# Shaping a minibinder for Immunity protein 22

The target is Immunity protein 22 from Actinomycetes, possibly a single domain of it. Its site is made largely of loops, with parts of strands and helices, and mixes acidic side chains with aromatic rings and prolines.

Target sequence: MEISQLDRALDDIFDQAVLYHAYTDYMRDYEVIVYATADPSTGIQPADLRYLFECCVVAEATTALSPDTWRESLDEGLTDPEIGPDLDGYVWAVRWQSLYPGAHRIADSRRAQEWAERVGIDFHEVRIEMNGHNLTLVFSDLEVTRLPVGYAPFRVTEGE

The starting minibinder, 71 residues long: GKILIVRFRFKGKDYVIRALQDDKEAFQTIEKISENEYAIISYNPKGIVRVKVYNEKERTPEFVPPKVREE

Computed backbone of the complex, before any changes:
Amino acid sequence: MEISQLDRALDDIFDQAVLYHAYTDYMRDYEVIVYATADPSTGIQPADLRYLFECCVVAEATTALSPDTWRESLDEGLTDPEIGPDLDGYVWAVRWQSLYPGAHRIADSRRAQEWAERVGIDFHEVRIEMNGHNLTLVFSDLEVTRLPVGYAPFRVTEGE
Amino acid sequence: GKILIVRFRFKGKDYVIRALQDDKEAFQTIEKISENEYAIISYNPKGIVRVKVYNEKERTPEFVPPKVREE
């Protein structure tokens, strides 16, 4: 995938829903599962997309919430739409994370350059900011695929 | 900043919501549209606008195509 294609793929998921993210497939690649329309103006139906960050050598995840905001989640205060929206635009009442303020590639990433020099393939760094988590990934390539209806291998907790 | 007029249709009803644009950062407006439903309108400096309707009982967003213009 070319740099401009990568940038467009990241822009396409602005403010879409992130359902799941983790290392997958021999723990080498990192996936982000997005429930999205690719372009609302075209009338394309919402779909689950797999953003697969191949050869992911760095995956850093942190909470995007302040300690005070996180404390309120213990009392289910953040599940109340009238309270949640007032917490800096956070909407915890839905069981997904909003990909807001969004994702972007980090130009001139030093650590992506260092990995590329040592391994001998291209690496990129992206920042993915969501209302519940912030991710930073260093990886070689991005593959985007549409998941079939009813396909949900990422739902480990569905065993109730 | 600019004022955006965001129009969308949801469940047979038309909505018009005014949102203040920021040309430096993404912004989000949340508007209650019925007893259990909220419209979440997001805009970024690249001009991408998304509209979601959240129903607190459904817990899954419905994405709604908007029509957007500057006031």

All structures and changes in binding described here come from computation, and none has been measured. Each variant is made from the baseline, meaning the best design so far.

## The central strands and their surroundings

What happens when S42→H, R50→M and P61→I are combined? Binder S42 sits against target F14, D15 and Y100 and hydrogen-bonds to D15. Binder R50 bonds to the backbone of target D12 and F14, while P61 rests on target W96.

Predicted binding is greatly reduced, and the start remains the baseline. No reliable pose emerges. Crowding at position 42 or loss of the arginine's bonds could be responsible, but the mutations cannot be separated.

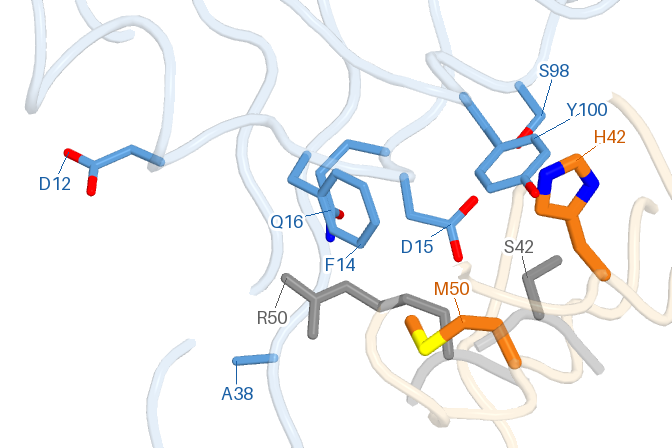
S42→H and R50→M near target D12, F14, D15 and Y100, with old side chains in gray, new ones in orange and target residues in blue. Only one of the repeated predictions is pictured each time, with dashes for its possible hydrogen bonds; the text counts only contacts that most of the models share.

What does Y43→I do alone? This tyrosine, on the binder's fourth strand, only grazes target F14.

The mutation is predicted to strengthen binding greatly and enters the baseline. Isoleucine also just grazes F14, and binder I30 loses its contact with target P85. The contacts do not explain the gain; perhaps a β-branched side chain supports the strand better.

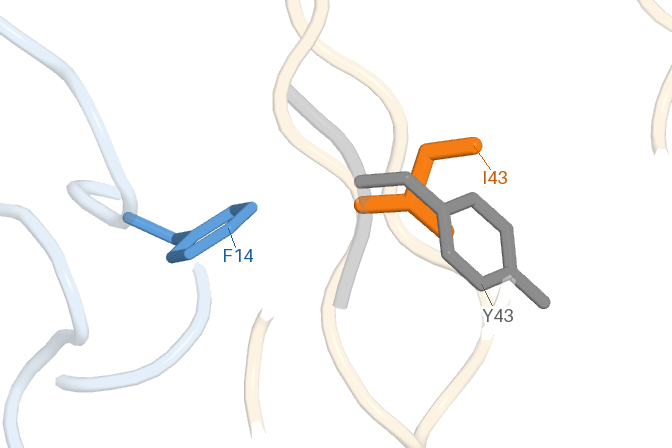
Y43→I beside target F14.

How do Y38→F and R59→Y fare together? Binder Y38, on the fourth strand, hydrogen-bonds to target E82, and R59, on the sixth, lies near the like charge of target R95.

The pair is predicted to be very harmful and is dropped. The binder cannot be placed with confidence. Losing the hydroxyl that bonds to E82 may outweigh any relief from repulsion, though the new tyrosine could also be at fault.

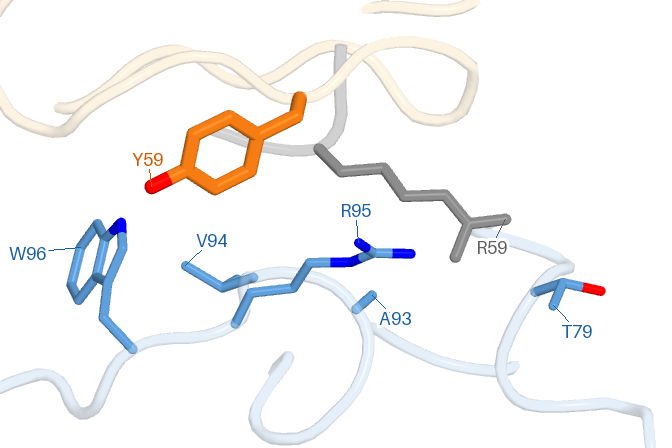
R59→Y laid onto the baseline pose, near target T79, A93, R95 and W96.

## Along the target's loops

What follows from F27→T and E56→K? Binder F27, on the third strand, makes a backbone hydrogen bond to target Y100, and the binder's loop residue E56 lies against target P81.

Predicted binding is improved, and both mutations carry forward. T27 keeps the backbone bond, K56 forms a salt bridge with target D80, and binder Y54 gains a bond to the backbone of target T79. A positive charge plausibly suits this acidic loop, although threonine may contribute too.

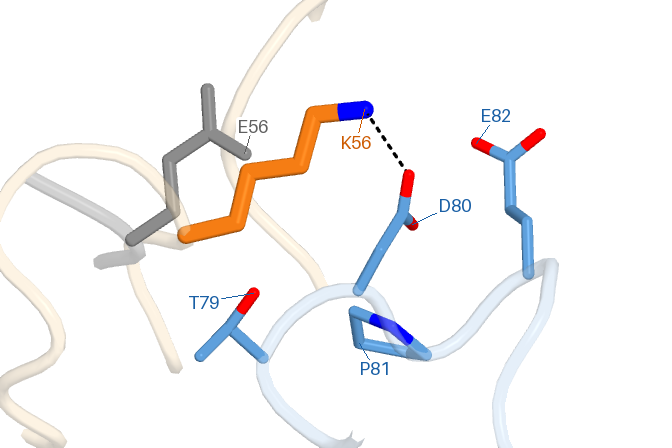
E56→K beside target T79, D80, P81 and E82.

What about R7→K, R59→L and P61→I? Binder R7, on the first strand, has no lasting contact with the target. On the sixth, R59 now pairs with target E76 and touches target T79 and A93, while P61 meets target W96.

This variant is expected to be a stronger binder and becomes the baseline. L59 gives up the salt bridge but keeps the packing, I61 reaches target V94 as well as W96, and K7 stays out of steady contact. A better hydrophobic fit is a likely reason, though no single mutation can be credited.

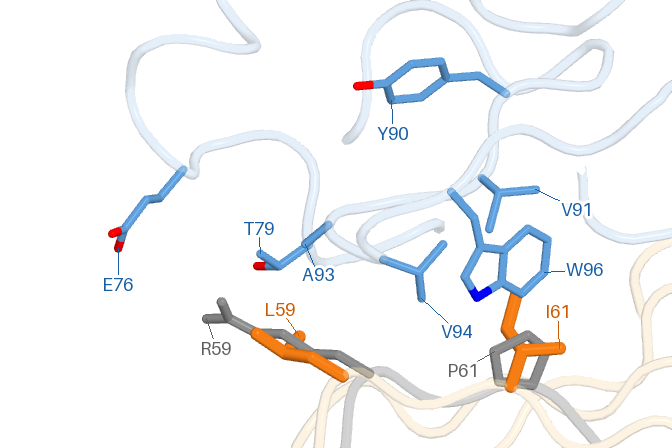
R59→L and P61→I among target E76, T79, A93, V94 and W96.

## Around target F14, D15 and Y100

How does the binder respond to Q28→I, S42→Y and K46→Y? Its third-strand Q28 lies on target Y100 and hydrogen-bonds to the backbone of target G89. Its S42 bonds to target D15, and its loop residue K46 forms a salt bridge with target D11.

The combination is predicted to weaken binding sharply and is set aside. There is no dependable pose to inspect. Isoleucine lacks the amide, Y46 lacks the charge, and Y42 may be too bulky, so each is a possible cause.

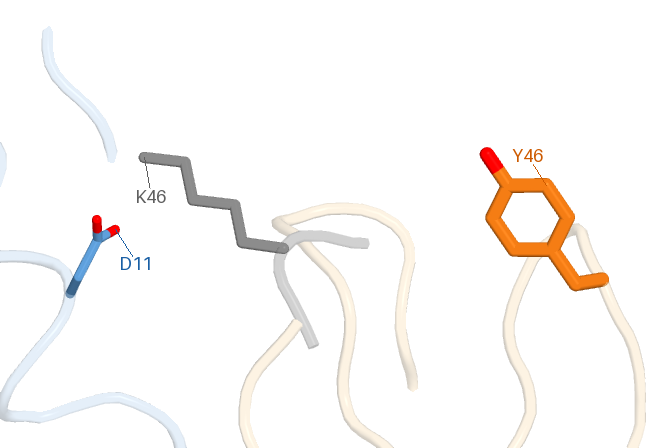
K46→Y laid onto the baseline pose beside target D11.

What is the effect of I40→L with S42→D? On the binder's fourth strand, I40 touches target W92, and S42 nestles among target F14, D15 and Y100.

Predicted binding is much reduced, so neither is kept. L40 loses steady contact with the target, and D42 keeps its neighbors but puts a negative charge beside D15 in place of a hydrogen bond. Binder K56 also loses target P81 and E82. Repulsion and poorer packing probably both contribute.

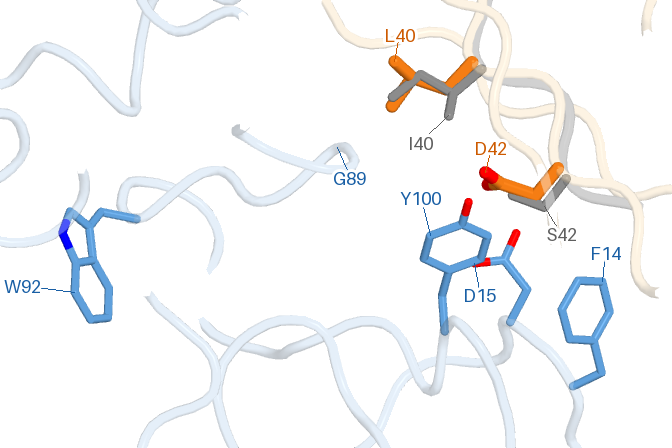
I40→L and S42→D with target F14, D15, W92 and Y100.

What comes of pairing Q28→V with N44→T? Binder Q28 links target G89 and Y100, while N44, on the fourth strand, leans on target F14.

The result is expected to be a far weaker binder, and the baseline stands. Its placement is uncertain. Valine cannot replace a hydrogen bond from glutamine's side chain, which may matter, but threonine's share is unknown.

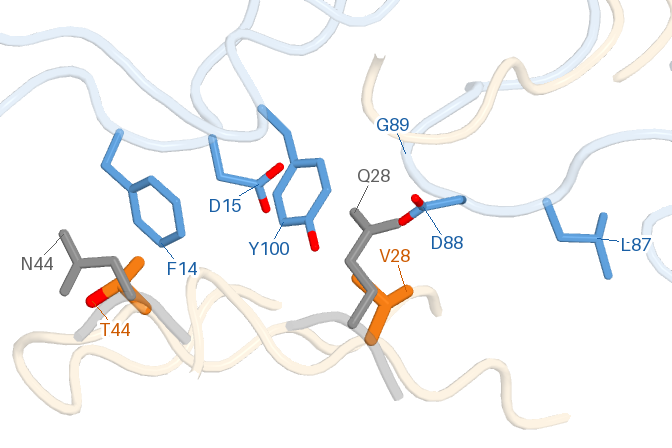
Q28→V and N44→T laid onto the baseline pose, near target F14, G89 and Y100.

How does K52→H compare with the baseline? Binder K52, on the fifth strand, forms a salt bridge with target D15 and a hydrogen bond with target S98.

Predicted binding is reduced, and lysine stays. Histidine touches D15 and hydrogen-bonds to its side chain and backbone, but the salt bridge and the link to S98 disappear. A shorter, mostly neutral side chain seems less suited to this acidic spot.

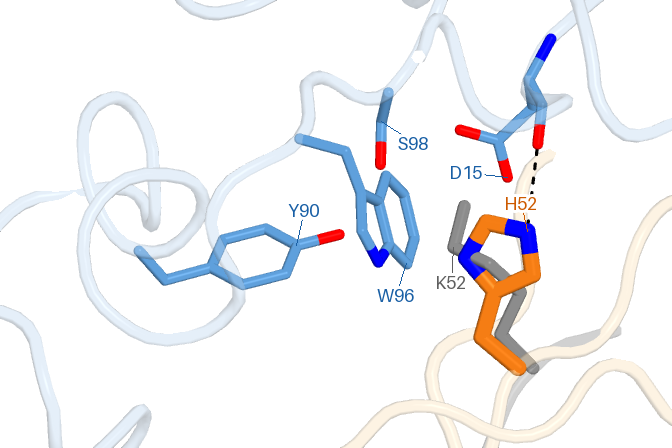
K52→H near target D15, Y90, W96 and S98.

What if I43→L accompanies K56→R? Binder I43 brushes target F14, while K56 lies along target D80 and P81 and forms salt bridges with target D80 and E82.

Though chemically conservative, the pair is predicted to be very harmful and is rejected. No trustworthy pose shows why. Different branching might unsettle the strand, or arginine's broader tip might fit the acidic loop poorly.

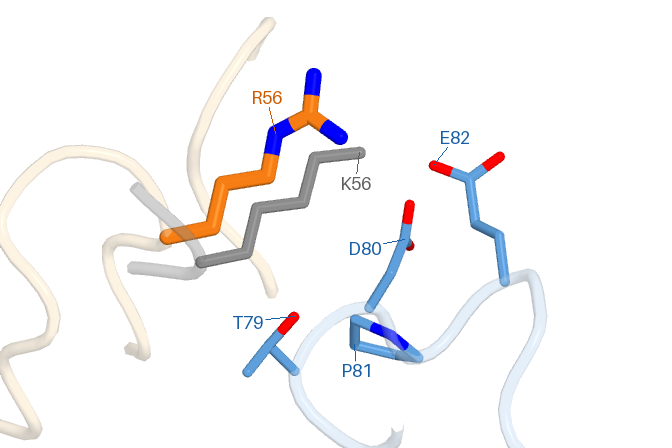
K56→R laid onto the baseline pose beside target D80, P81 and E82.

What does S42→V do by itself? The binder's serine touches target F14, D15 and Y100 and offers its hydroxyl to D15.

Valine is predicted to weaken binding severely and is not adopted. The binder shifts, leaving V42 against Y100 alone, and binder T27 loses its backbone bond to that residue. The position appears to need a small hydrogen-bond donor, which also fits the variants carrying histidine, tyrosine or aspartate here.

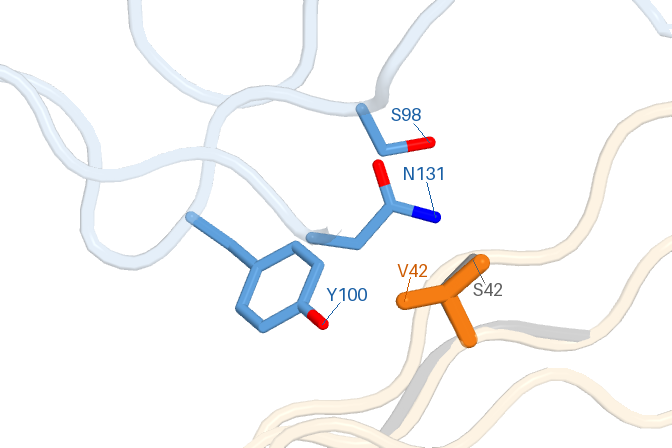
S42→V with the baseline binder laid onto the variant's pose, near target S98, Y100 and N131.

## Across the binder's sheet

What happens with Q28→K, Y38→K and K52→D? Binder Q28 contacts target G89 and Y100, Y38 meets target P81 and E82, and K52 engages target D15 and S98.

Predicted binding is greatly reduced, and the baseline is retained. No convincing arrangement of the complex results. Aspartate at position 52 would face the like charge of D15, a plausible penalty, although either new lysine may add to it.

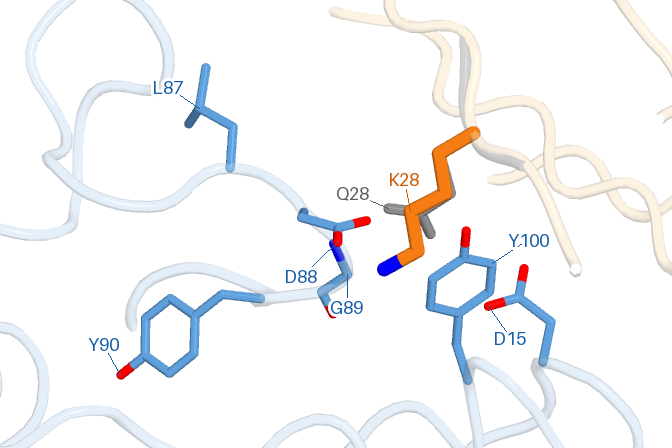
Q28→K laid onto the baseline pose, near target D88, G89 and Y100.

What is the effect of Y54→F? On the binder's fifth strand, Y54 rests against target T79, P81 and W92 and hydrogen-bonds to the backbone of T79.

This variant is expected to be a much weaker binder and is discarded. The pose moves, F54 has no steady target contact, and binder K56, L59 and I61 lose their respective links to target E82, T79 and W96. Since only a hydroxyl is removed, its bond probably helps position this side of the interface.

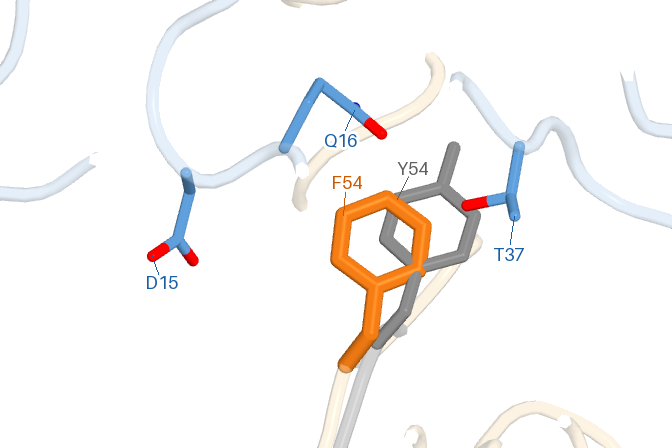
Y54→F with the baseline binder laid onto the variant's pose, near target D15, Q16 and T37.

How does I43→A fare? The binder's isoleucine makes only glancing contact with target F14.

Alanine is predicted to be very harmful, so isoleucine remains. The complex has no well-defined pose, and so slight a contact hardly explains the loss. Together with the tyrosine and leucine variants, this suggests that isoleucine's size and branching support the strand carrying binder S42 and N44.

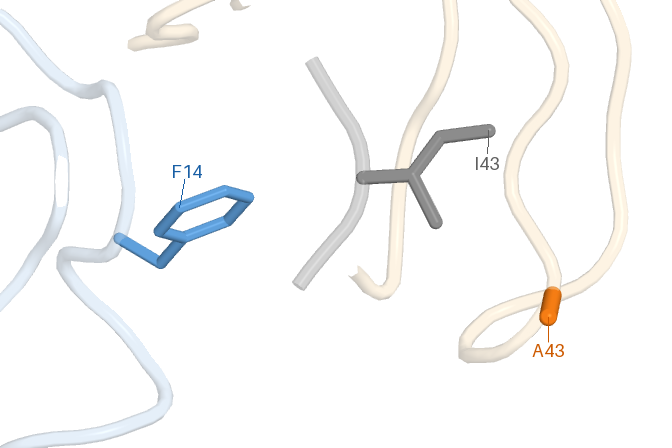
I43→A laid onto the baseline pose beside target F14.

What do K52→R and F63→Q do together? Binder K52 spans target D15 and S98. On the sixth strand, F63 covers a patch formed by target Q16, A17, Y35, T37 and W96.

They are predicted to weaken binding, and neither carries forward. R52 keeps lysine's partners and adds a hydrogen bond to target Y90, whereas Q63 touches and bonds to T37 only. Lost aromatic packing seems the likelier cause, but arginine is not tested alone.

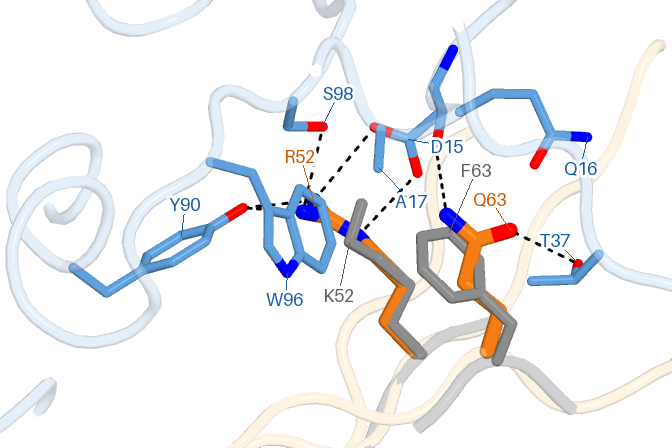
K52→R and F63→Q among target D15, Q16, T37, Y90, W96 and S98.

And if K52→R comes with N44→Q? Binder N44 lies against target F14, and K52 again starts out bonded to target D15 and S98.

Predicted binding is sharply reduced, leaving the baseline in place. The pose is too uncertain to read contacts from. Because arginine keeps its partners in the preceding variant, the longer glutamine may be crowding F14, though this pairing cannot establish that.

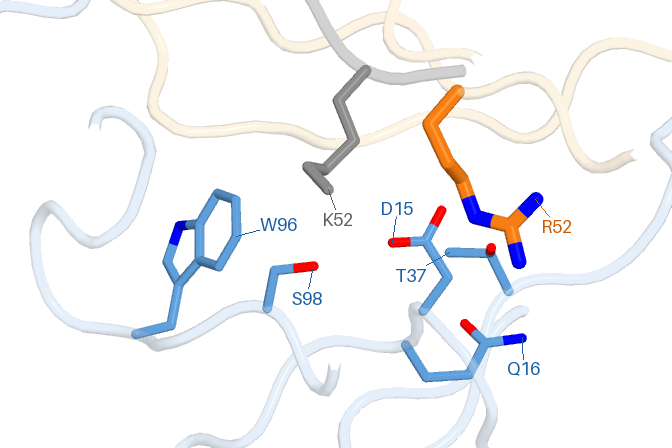
K52→R near target D15, Q16, W96 and S98.

What does Q28→F do? The binder's glutamine lies against target Y100, makes a backbone hydrogen bond to it, and also bonds to the backbone of target G89.

The mutation is predicted to weaken binding greatly and is left out. No reliable pose is found. Isoleucine, valine, lysine and phenylalanine all lack glutamine's amide, so its reach and bonding to G89 may be what matters, although only phenylalanine is tested alone.

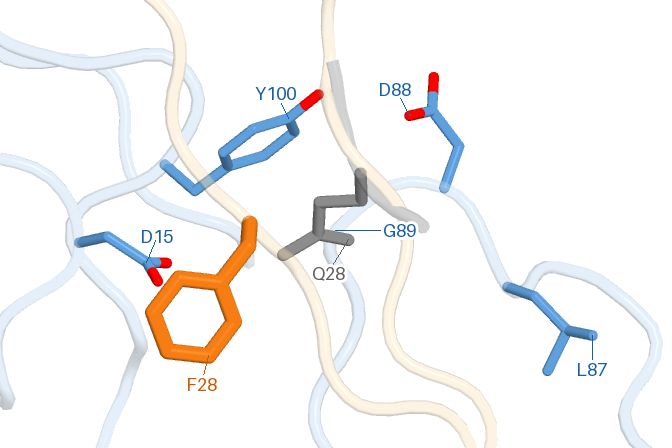
Q28→F laid onto the baseline pose, near target L87, D88, G89 and Y100.

## The interface as a whole

The best design overall carries R7→K, F27→T, Y43→I, E56→K, R59→L and P61→I, and its predicted binding is greatly improved over the start.

Its sequence: GKILIVKFRFKGKDYVIRALQDDKEATQTIEKISENEYAIISINPKGIVRVKVYNKKELTIEFVPPKVREE

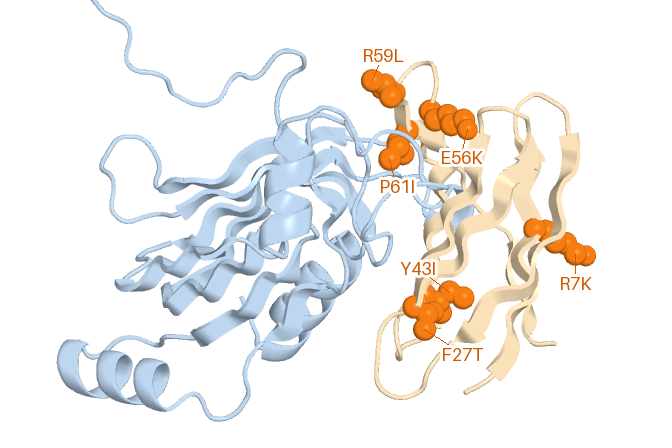
The final complex, with the target in pale blue, the binder in pale orange and side chains that differ from the start as orange spheres.

Around target F14, D15 and Y100, the predictions favor closely fitted polar side chains on the binder: a small serine at 42, glutamine at 28 and positively charged lysine at 52. They also favor isoleucine at 43, probably for structural support. Binder N44, K46 and R50 contact the target's D11 to D15 stretch, but are changed only alongside other mutations, so their individual importance is unresolved.

Along the target's T79 to E82 loop, the predictions favor binder Y54 with its hydroxyl intact. Evidence from combined mutations also supports tyrosine at binder position 38 and lysine at 56 facing this acidic loop. Similar evidence favors hydrophobic binder residues L59, I61 and F63 over the surface around target A93, V94 and W96.

For predicted binding, the changes to avoid are bulk or negative charge at binder position 42, loss of the amide at 28, loss of the positive charge at 52, a trimmed side chain at 43 and removal of the hydroxyl at 54.